# Mutating a minibinder against a DUF1307 protein

The target is a DUF1307 domain-containing protein from Erysipelotrichaceae.

Target sequence: MKKLLCSALILLCLSGCGSDKKEEPQKTTKCTMEQKSGDITFTTTQDITYAGDVVKSQKQTVSATLDKDDKDMQKKVEATIKENKEKYKDMKGISYEAGIDKNNLYTEVITFDFSKVSATDYGKVTNQKLEGDKLEIDYNQSISNLKKQKFTCN

Starting binder: MSKKKKKSKLKFLLSTASQFEIFLLIAQLRLAKYPEDSKSEDAQELRSFIKQLKEQREEQQQQQQQ

Predicted starting complex, target first:
Amino acid sequence: MKKLLCSALILLCLSGCGSDKKEEPQKTTKCTMEQKSGDITFTTTQDITYAGDVVKSQKQTVSATLDKDDKDMQKKVEATIKENKEKYKDMKGISYEAGIDKNNLYTEVITFDFSKVSATDYGKVTNQKLEGDKLEIDYNQSISNLKKQKFTCN
Amino acid sequence: MSKKKKKSKLKFLLSTASQFEIFLLIAQLRLAKYPEDSKSEDAQELRSFIKQLKEQREEQQQQQQQ
């Protein structure tokens, strides 16, 4: 592959521009849904980054107000947080944070970096049977599906 | 729709199914405060809500079968 260097114009991709240079700009879409039953309010937000037709990352934020007088519920929610921290701790491309604040607000944030996360791990977290290492997620079909789930996007 | 054939290479949809784990836990714990056969409107609404959450979760899982 040594050719005339005047073909340095060919320095293009083969010289391995290993920097994180991206040719298509990343964009973000925010989708939100609220579900209520009695005094229960569940809120979910999806912050989605994409480039072209491909989703690059997903950040899911969940919140729910817990009963301030229900210590058993608080204990069981905290046990679930502990189990999830253990479940996710070694999954590349996935981060998990959750807690209950002093006003009994449960908040959970899960992030997915689709350049790093495997289909197998994504399936475990999303309770789906997925196989393989690579995970390519279509942006437009995903947004259409979120709207069918009653998310409001943008 | 502008994007017509690239979908043959993009096999997966973004999933929201992970949200249901905690939602179902909280809703089920709220329902557990009622007698199992309670006919109160609050208990019946909670049962319907839990059923809806389970259906939403199942639909998400099926969407990945394309």
């Amino acid at each position: 592959m040594k050719k005339l260097l005047c073909s340095a114009l060919i320095l293009l991709c083969l010289s391995g521009c290993g920097s994180d240079k991206k040719e298509e700009p990343q964009k973000t879409t925010k989708c939100t849904m609220e579900q209520k039953s009695g005094d229960i309010t569940f809120t979910t937000t999806q912050d989605i980054t994409y480039a072209g037709d491909v989703v690059k990352s997903q950040k899911q934020t969940v919140s729910a107000t817990l009963d301030k007088d229900d210590k058993d519920m608080q204990k069981k929610v905290e046990a679930t947080i502990k189990e999830n921290k253990e479940k996710y701790k070694d999954m590349k491309g996935i981060s998990y944070e959750a807690g209950i604040d002093k006003n009994n607000l449960y908040t959970e944030v899960i992030t997915f970096d689709f350049s790093k996360v495997s289909a197998t791990d994504y399936g475990k977290v999303t309770n789906q049977k997925l196989e393989g290492d690579k995970l390519e997620i279509d942006y437009n079909q995903s947004i259409s599906n979120l709207k069918k789930q009653k998310f409001t996007c943008n | 729709m502008s994007k017509k054939k690239k979908k043959s290479k993009l096999k997966f949809l973004l999933s929201t199914a992970s949200q249901f784990e905690i939602f179902l836990l909280i809703a089920q714990l709220r329902l557990a405060k009622y007698p199992e056969d309670s006919k109160s409107e609050d208990a019946q609404e909670l049962r319907s809500f839990i059923k809806q959450l389970k259906e939403q979760r199942e639909e998400q899982q099926q969407q990945q079968q394309q």

Every structure and outcome here reflects how a prediction model sees the interface, and none comes from an experiment.

## Step 1: S18->L, L29->V, Q56->M

With S18->L, L29->V and Q56->M, predicted binding is unchanged. In the binder's first helix, L18 gains nonpolar contact with target I110 and V125, while the shorter V29 loses target K76. In the second helix, M56 trades a hydrogen bond to target Q35 for packing against M33 and Q35. Gains and losses may cancel, and the starting design remains the parent.

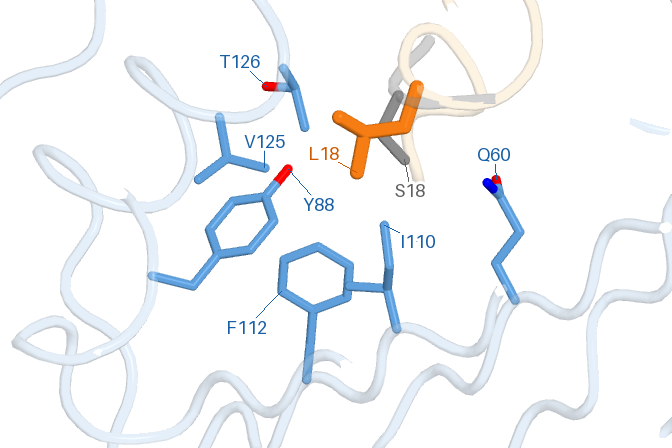
S18->L, with the old side chain gray, the new one orange and target residues, including I110 and V125, blue. In every panel, a dashed line is a polar contact in that particular model; the description keeps to bonds found in a majority of the models.

## Step 2: F23->N

F23->N is predicted to be deleterious. In the first helix, F23 lies against target F42 and V62, whereas asparagine reaches only F42. A small polar amide probably covers this hydrophobic strand surface poorly, and F23 is retained.

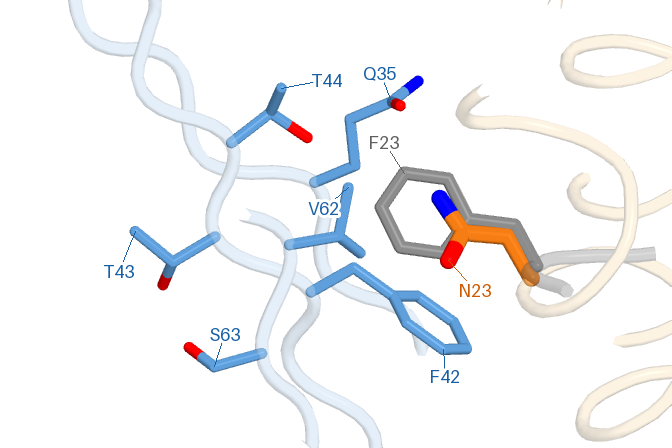
F23->N beside target F42, T44 and V62.

## Step 3: F12->L, L14->A, E45->Q

Together, F12->L, L14->A and E45->Q are expected to reduce affinity and are discarded. In the binder's N-terminal loop, position 12 loses target L135 and a backbone hydrogen bond with E136, while A14 no longer reaches target I48 or Q58. Binder Q45 preserves the hydrogen bond to target G38, so the trimmed loop is the likelier cause.

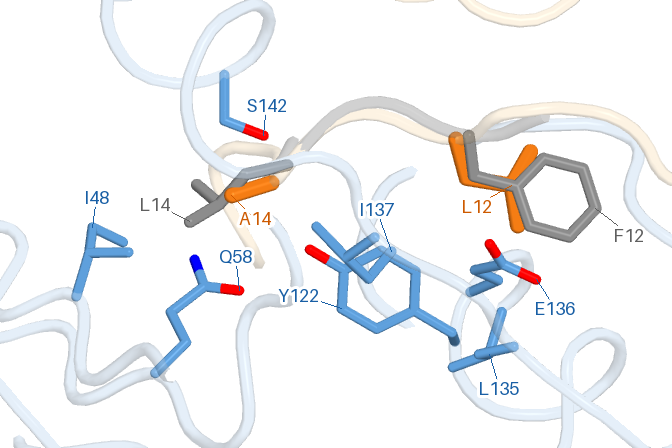
F12->L and L14->A among target I48, Q58, L135 and E136.

## Step 4: E21->Q, R30->F, F49->M

The combination of E21->Q, R30->F and F49->M is predicted to be very harmful. Binder Q21 gains a hydrogen bond to target N84, but F30 gives up arginine's salt bridge with target D39 and its contacts with I40 and M73. In the second helix, F49 covers target Q35, K36, S37 and F42, of which methionine keeps only Q35. Either loss could matter, and the parent stands.

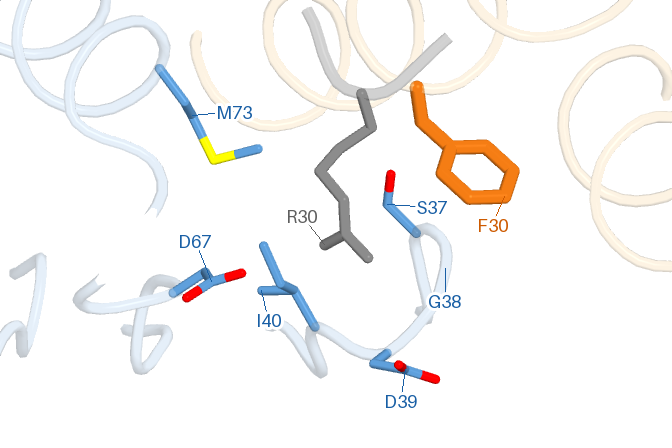
R30->F near target G38, D39, I40 and M73.

## Step 5: K3->T, Q19->H, F49->Y

Predicted binding is reduced by K3->T, Q19->H and F49->Y, so none is kept. Binder position 3 has no stable contact in either form. H19 meets target V62 but loses the hydrogen bond to T44, and Y49 holds target Q35 and F42 while losing K36 and S37. Their effects cannot be separated.

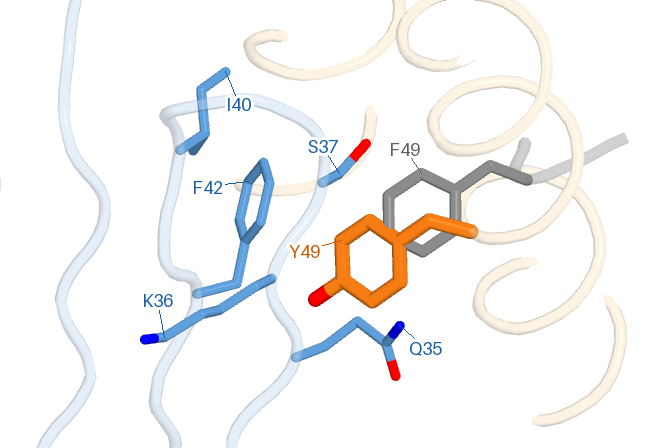
F49->Y beside target Q35, K36, S37 and F42.

## Step 6: L10->M, A17->I, L25->F

L10->M, A17->I and L25->F are predicted to be neutral as a set. Binder M10 only grazes target E136, I17 rests against target T126, and F25 touches target K76 as well as V77. Meanwhile, binder I22 loses V77. The added bulk brings no net gain and is not carried forward.

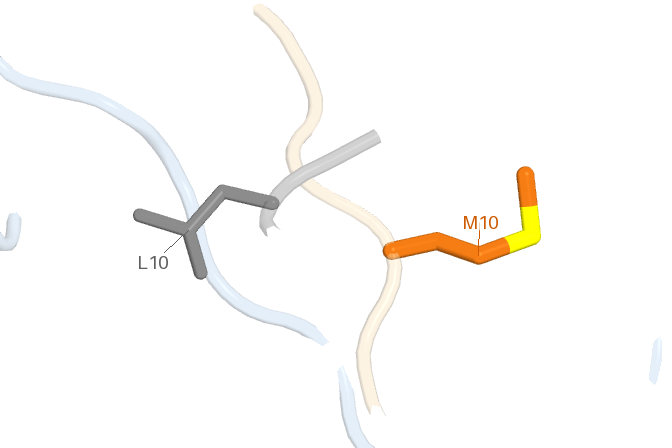
L10->M, with the old binder overlaid on the new pose and no target residue near enough to draw.

## Step 7: Q19->W, E21->D, F49->Y

The variant with Q19->W, E21->D and F49->Y is inferior by the score. Binder W19 spreads across target M33, Q35, T44, Q60 and V62, while D21 and Y49 form hydrogen bonds to target N127 and Q35, respectively. These gains do not explain the result, although position 19 again loses its hydrogen bond to target T44. The parent stays.

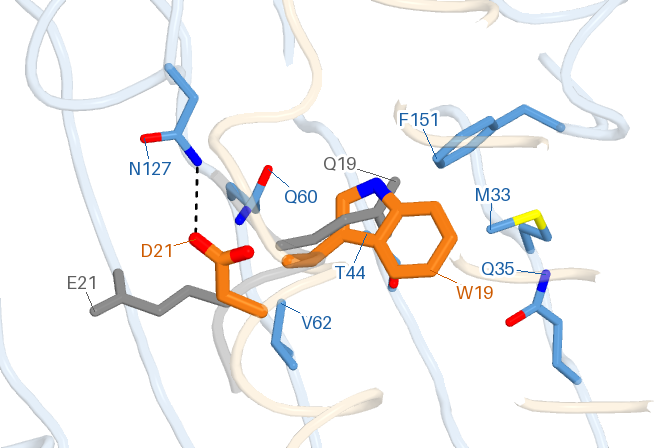
Q19->W and E21->D with target M33, T44, V62 and N127.

## Step 8: F12->N, A17->Y, F49->T

F12->N, A17->Y and F49->T are predicted to be harmful together and are dropped. Binder N12 still touches target L135, and Y17 adds a hydrogen bond to target N127. The small T49 bonds to target S37 but loses Q35 and F42. Lost aromatic packing is a plausible cause, though no mutation is isolated.

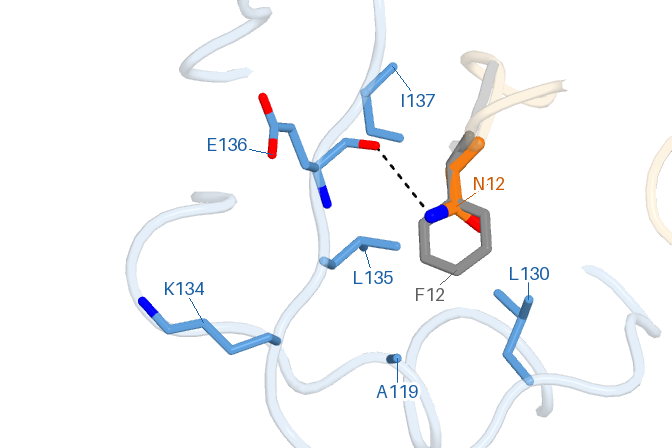
F12->N near target L135, E136 and I137.

## Step 9: K11->Y

K11->Y is expected to enhance affinity. The lysine in the binder's loop hardly meets target E136. Tyrosine lies against target L130 and L135 and hydrogen-bonds to the E131 backbone, while its own backbone pairs with target E136 and D138. A ring tipped with a hydroxyl seems well suited to leucines bordered by exposed backbone.

The loop also appears to shift register. Binder Y11 inherits the backbone pairing of F12, and L13 replaces L14 against target I48 and Q58, so the benefit may extend beyond one side chain. This variant becomes the parent.

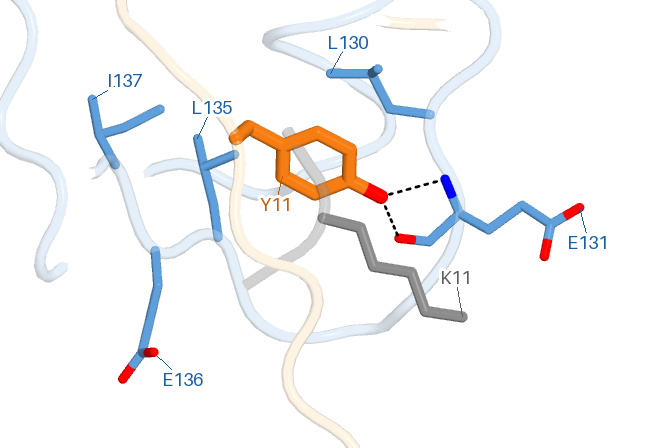
K11->Y beside target L130, E131 and L135, with the old binder overlaid on the new pose.

## Step 10: L46->D

With L46->D, predicted binding is reduced. In the second helix, L46 covers target S37 and G38, whereas aspartate offers only a hydrogen bond to S37. That probably repays neither the lost packing nor the cost of partly burying a charge. Binder Q19 also loses target T44, and L46 is retained.

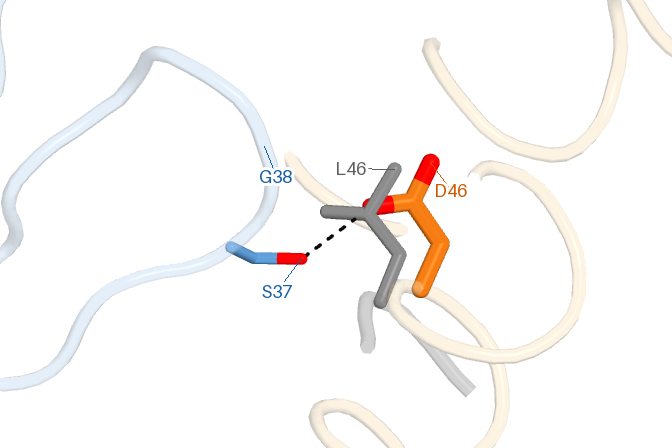
L46->D beside target S37 and G38.

## Step 11: K6->E, R30->E, Q63->M

K6->E, R30->E and Q63->M are jointly predicted to be beneficial. Binder position 6 remains without a stable contact. E30 keeps target I40 but loses the D39 salt bridge and approaches the like charge of D70, which looks unfavorable.

Late in the second helix, M63 settles against target N145 and K148, which glutamine only brushes, and binder E59 gains a hydrogen bond to target Q149. This region may supply the gain, but no variant tests it alone. All three mutations enter the parent.

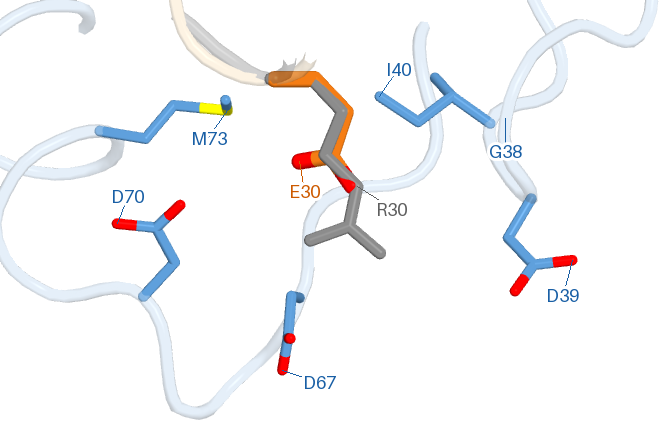
R30->E among target D39, I40, D67 and D70.

## Step 12: L25->F

On its own, L25->F is predicted to be deleterious and is not kept. Binder L25 touches K76 and V77 on a target helix, while the ring keeps only K76. In the neutral set of step 6, F25 still reaches target V77, so its fit may depend on the surrounding sequence and pose.

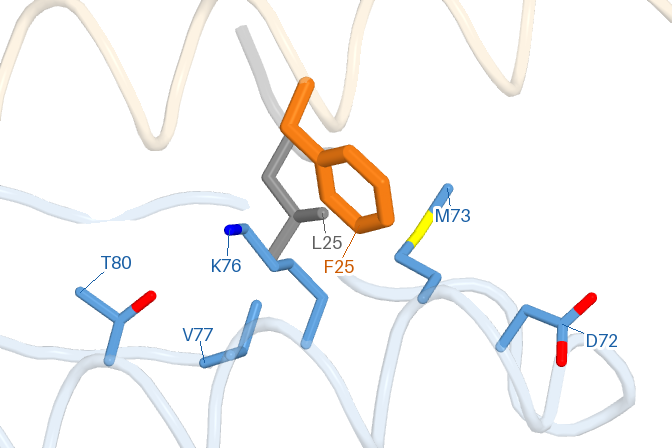
L25->F beside target M73, K76 and V77.

## Step 13: T16->N

T16->N is expected to reduce affinity. Just before the first helix, the T16 side chain hydrogen-bonds to target Q60 and nestles against I110 and F112. Asparagine bonds to target Y88 instead and loses F112, while binder S18 loses its own bond to Y88. Threonine's hydroxyl and methyl probably suit this partly polar site better, and it stays.

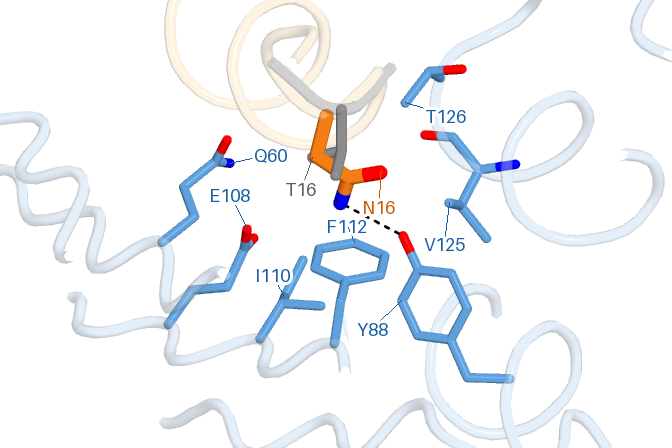
T16->N among target Q60, Y88, I110 and F112.

## Step 14: S18->T

S18->T is predicted to be harmless. Either hydroxyl lets this binder position hydrogen-bond to target Y88 and E108, which probably explains the tolerance. Threonine adds packing against target N84 and Y88 without clear benefit, so the parent keeps serine.

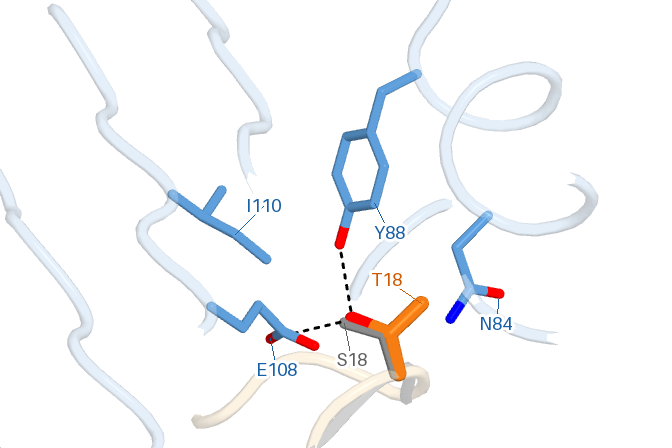
S18->T near target N84, Y88 and E108.

## Step 15: L29->N, F49->H, Q61->Y

With L29->N, F49->H and Q61->Y, predicted binding is greatly reduced. Binder N29 and H49 gain hydrogen bonds but lose target K76 and F42, respectively, and Y61 drops the bond to the backbone of target N127. Binder Y11 also leaves target L130 and L135, suggesting that the disturbance spreads to the loop. The set is discarded.

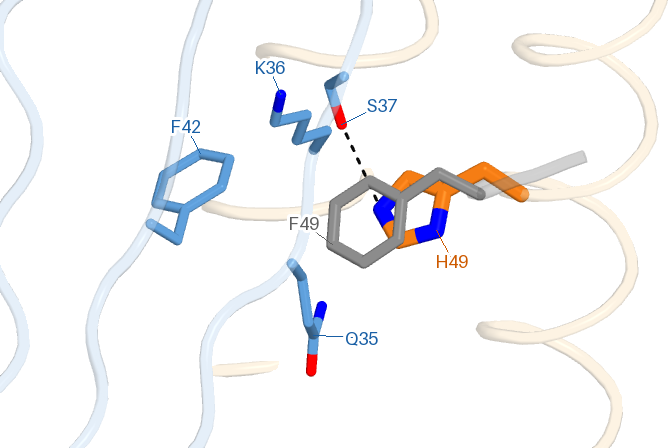
F49->H beside target Q35, S37 and F42.

## Step 16: D42->H

D42->H leaves predicted binding unchanged. In the binder's second helix, histidine keeps the contact with target G38 and removes a negative charge near target D39. That repulsion is presumably weak, perhaps screened by water, and the parent stands.

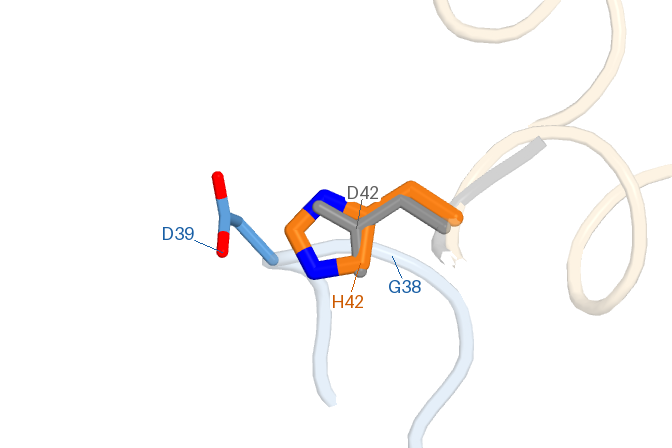
D42->H beside target G38 and D39.

## The resulting design

The best design comes from step 11 and carries K6->E, K11->Y, R30->E and Q63->M. It is far superior to the start by the score, and its interface is predicted with confidence.

Final binder: MSKKKEKSKLYFLLSTASQFEIFLLIAQLELAKYPEDSKSEDAQELRSFIKQLKEQREEQQQMQQQ

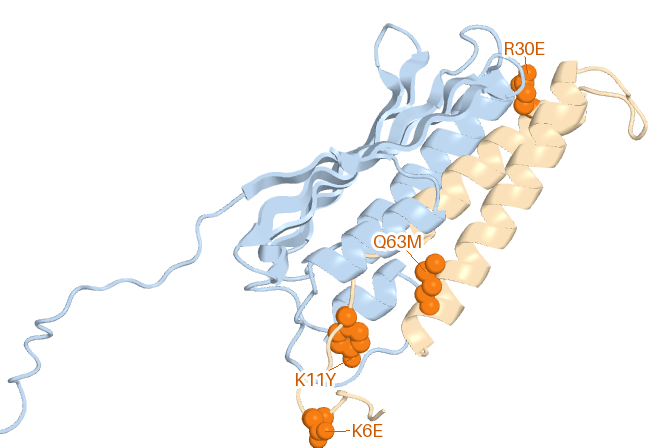
The final complex, with the target pale blue, the binder pale orange and side chains that differ from the start as orange spheres.

## What this target wants

In the binder's loop, the predictions favor tyrosine at 11 against target L130 and L135, with backbone pairing to E136 and D138. Binder L13 and L14 supply nonpolar packing, and a compact threonine at 16 suits target Q60 and F112.

In the first helix, they favor aromatic F23 against target F42 and V62, alongside aliphatic I22, L25, I26 and L29 facing the target helix around M73 and V77. Serine or threonine serves at binder position 18. In the second helix, they favor nonpolar L46 over target S37 and G38, probably phenylalanine at 49, and possibly methionine at 63.

The predictions argue against asparagine at binder positions 16 and 23, aspartate at 46 and, in the final background, phenylalanine at 25. Every variant replacing F49 also fares worse, though always with other mutations present. New hydrogen bonds repeatedly fail to make up for lost packing in these models.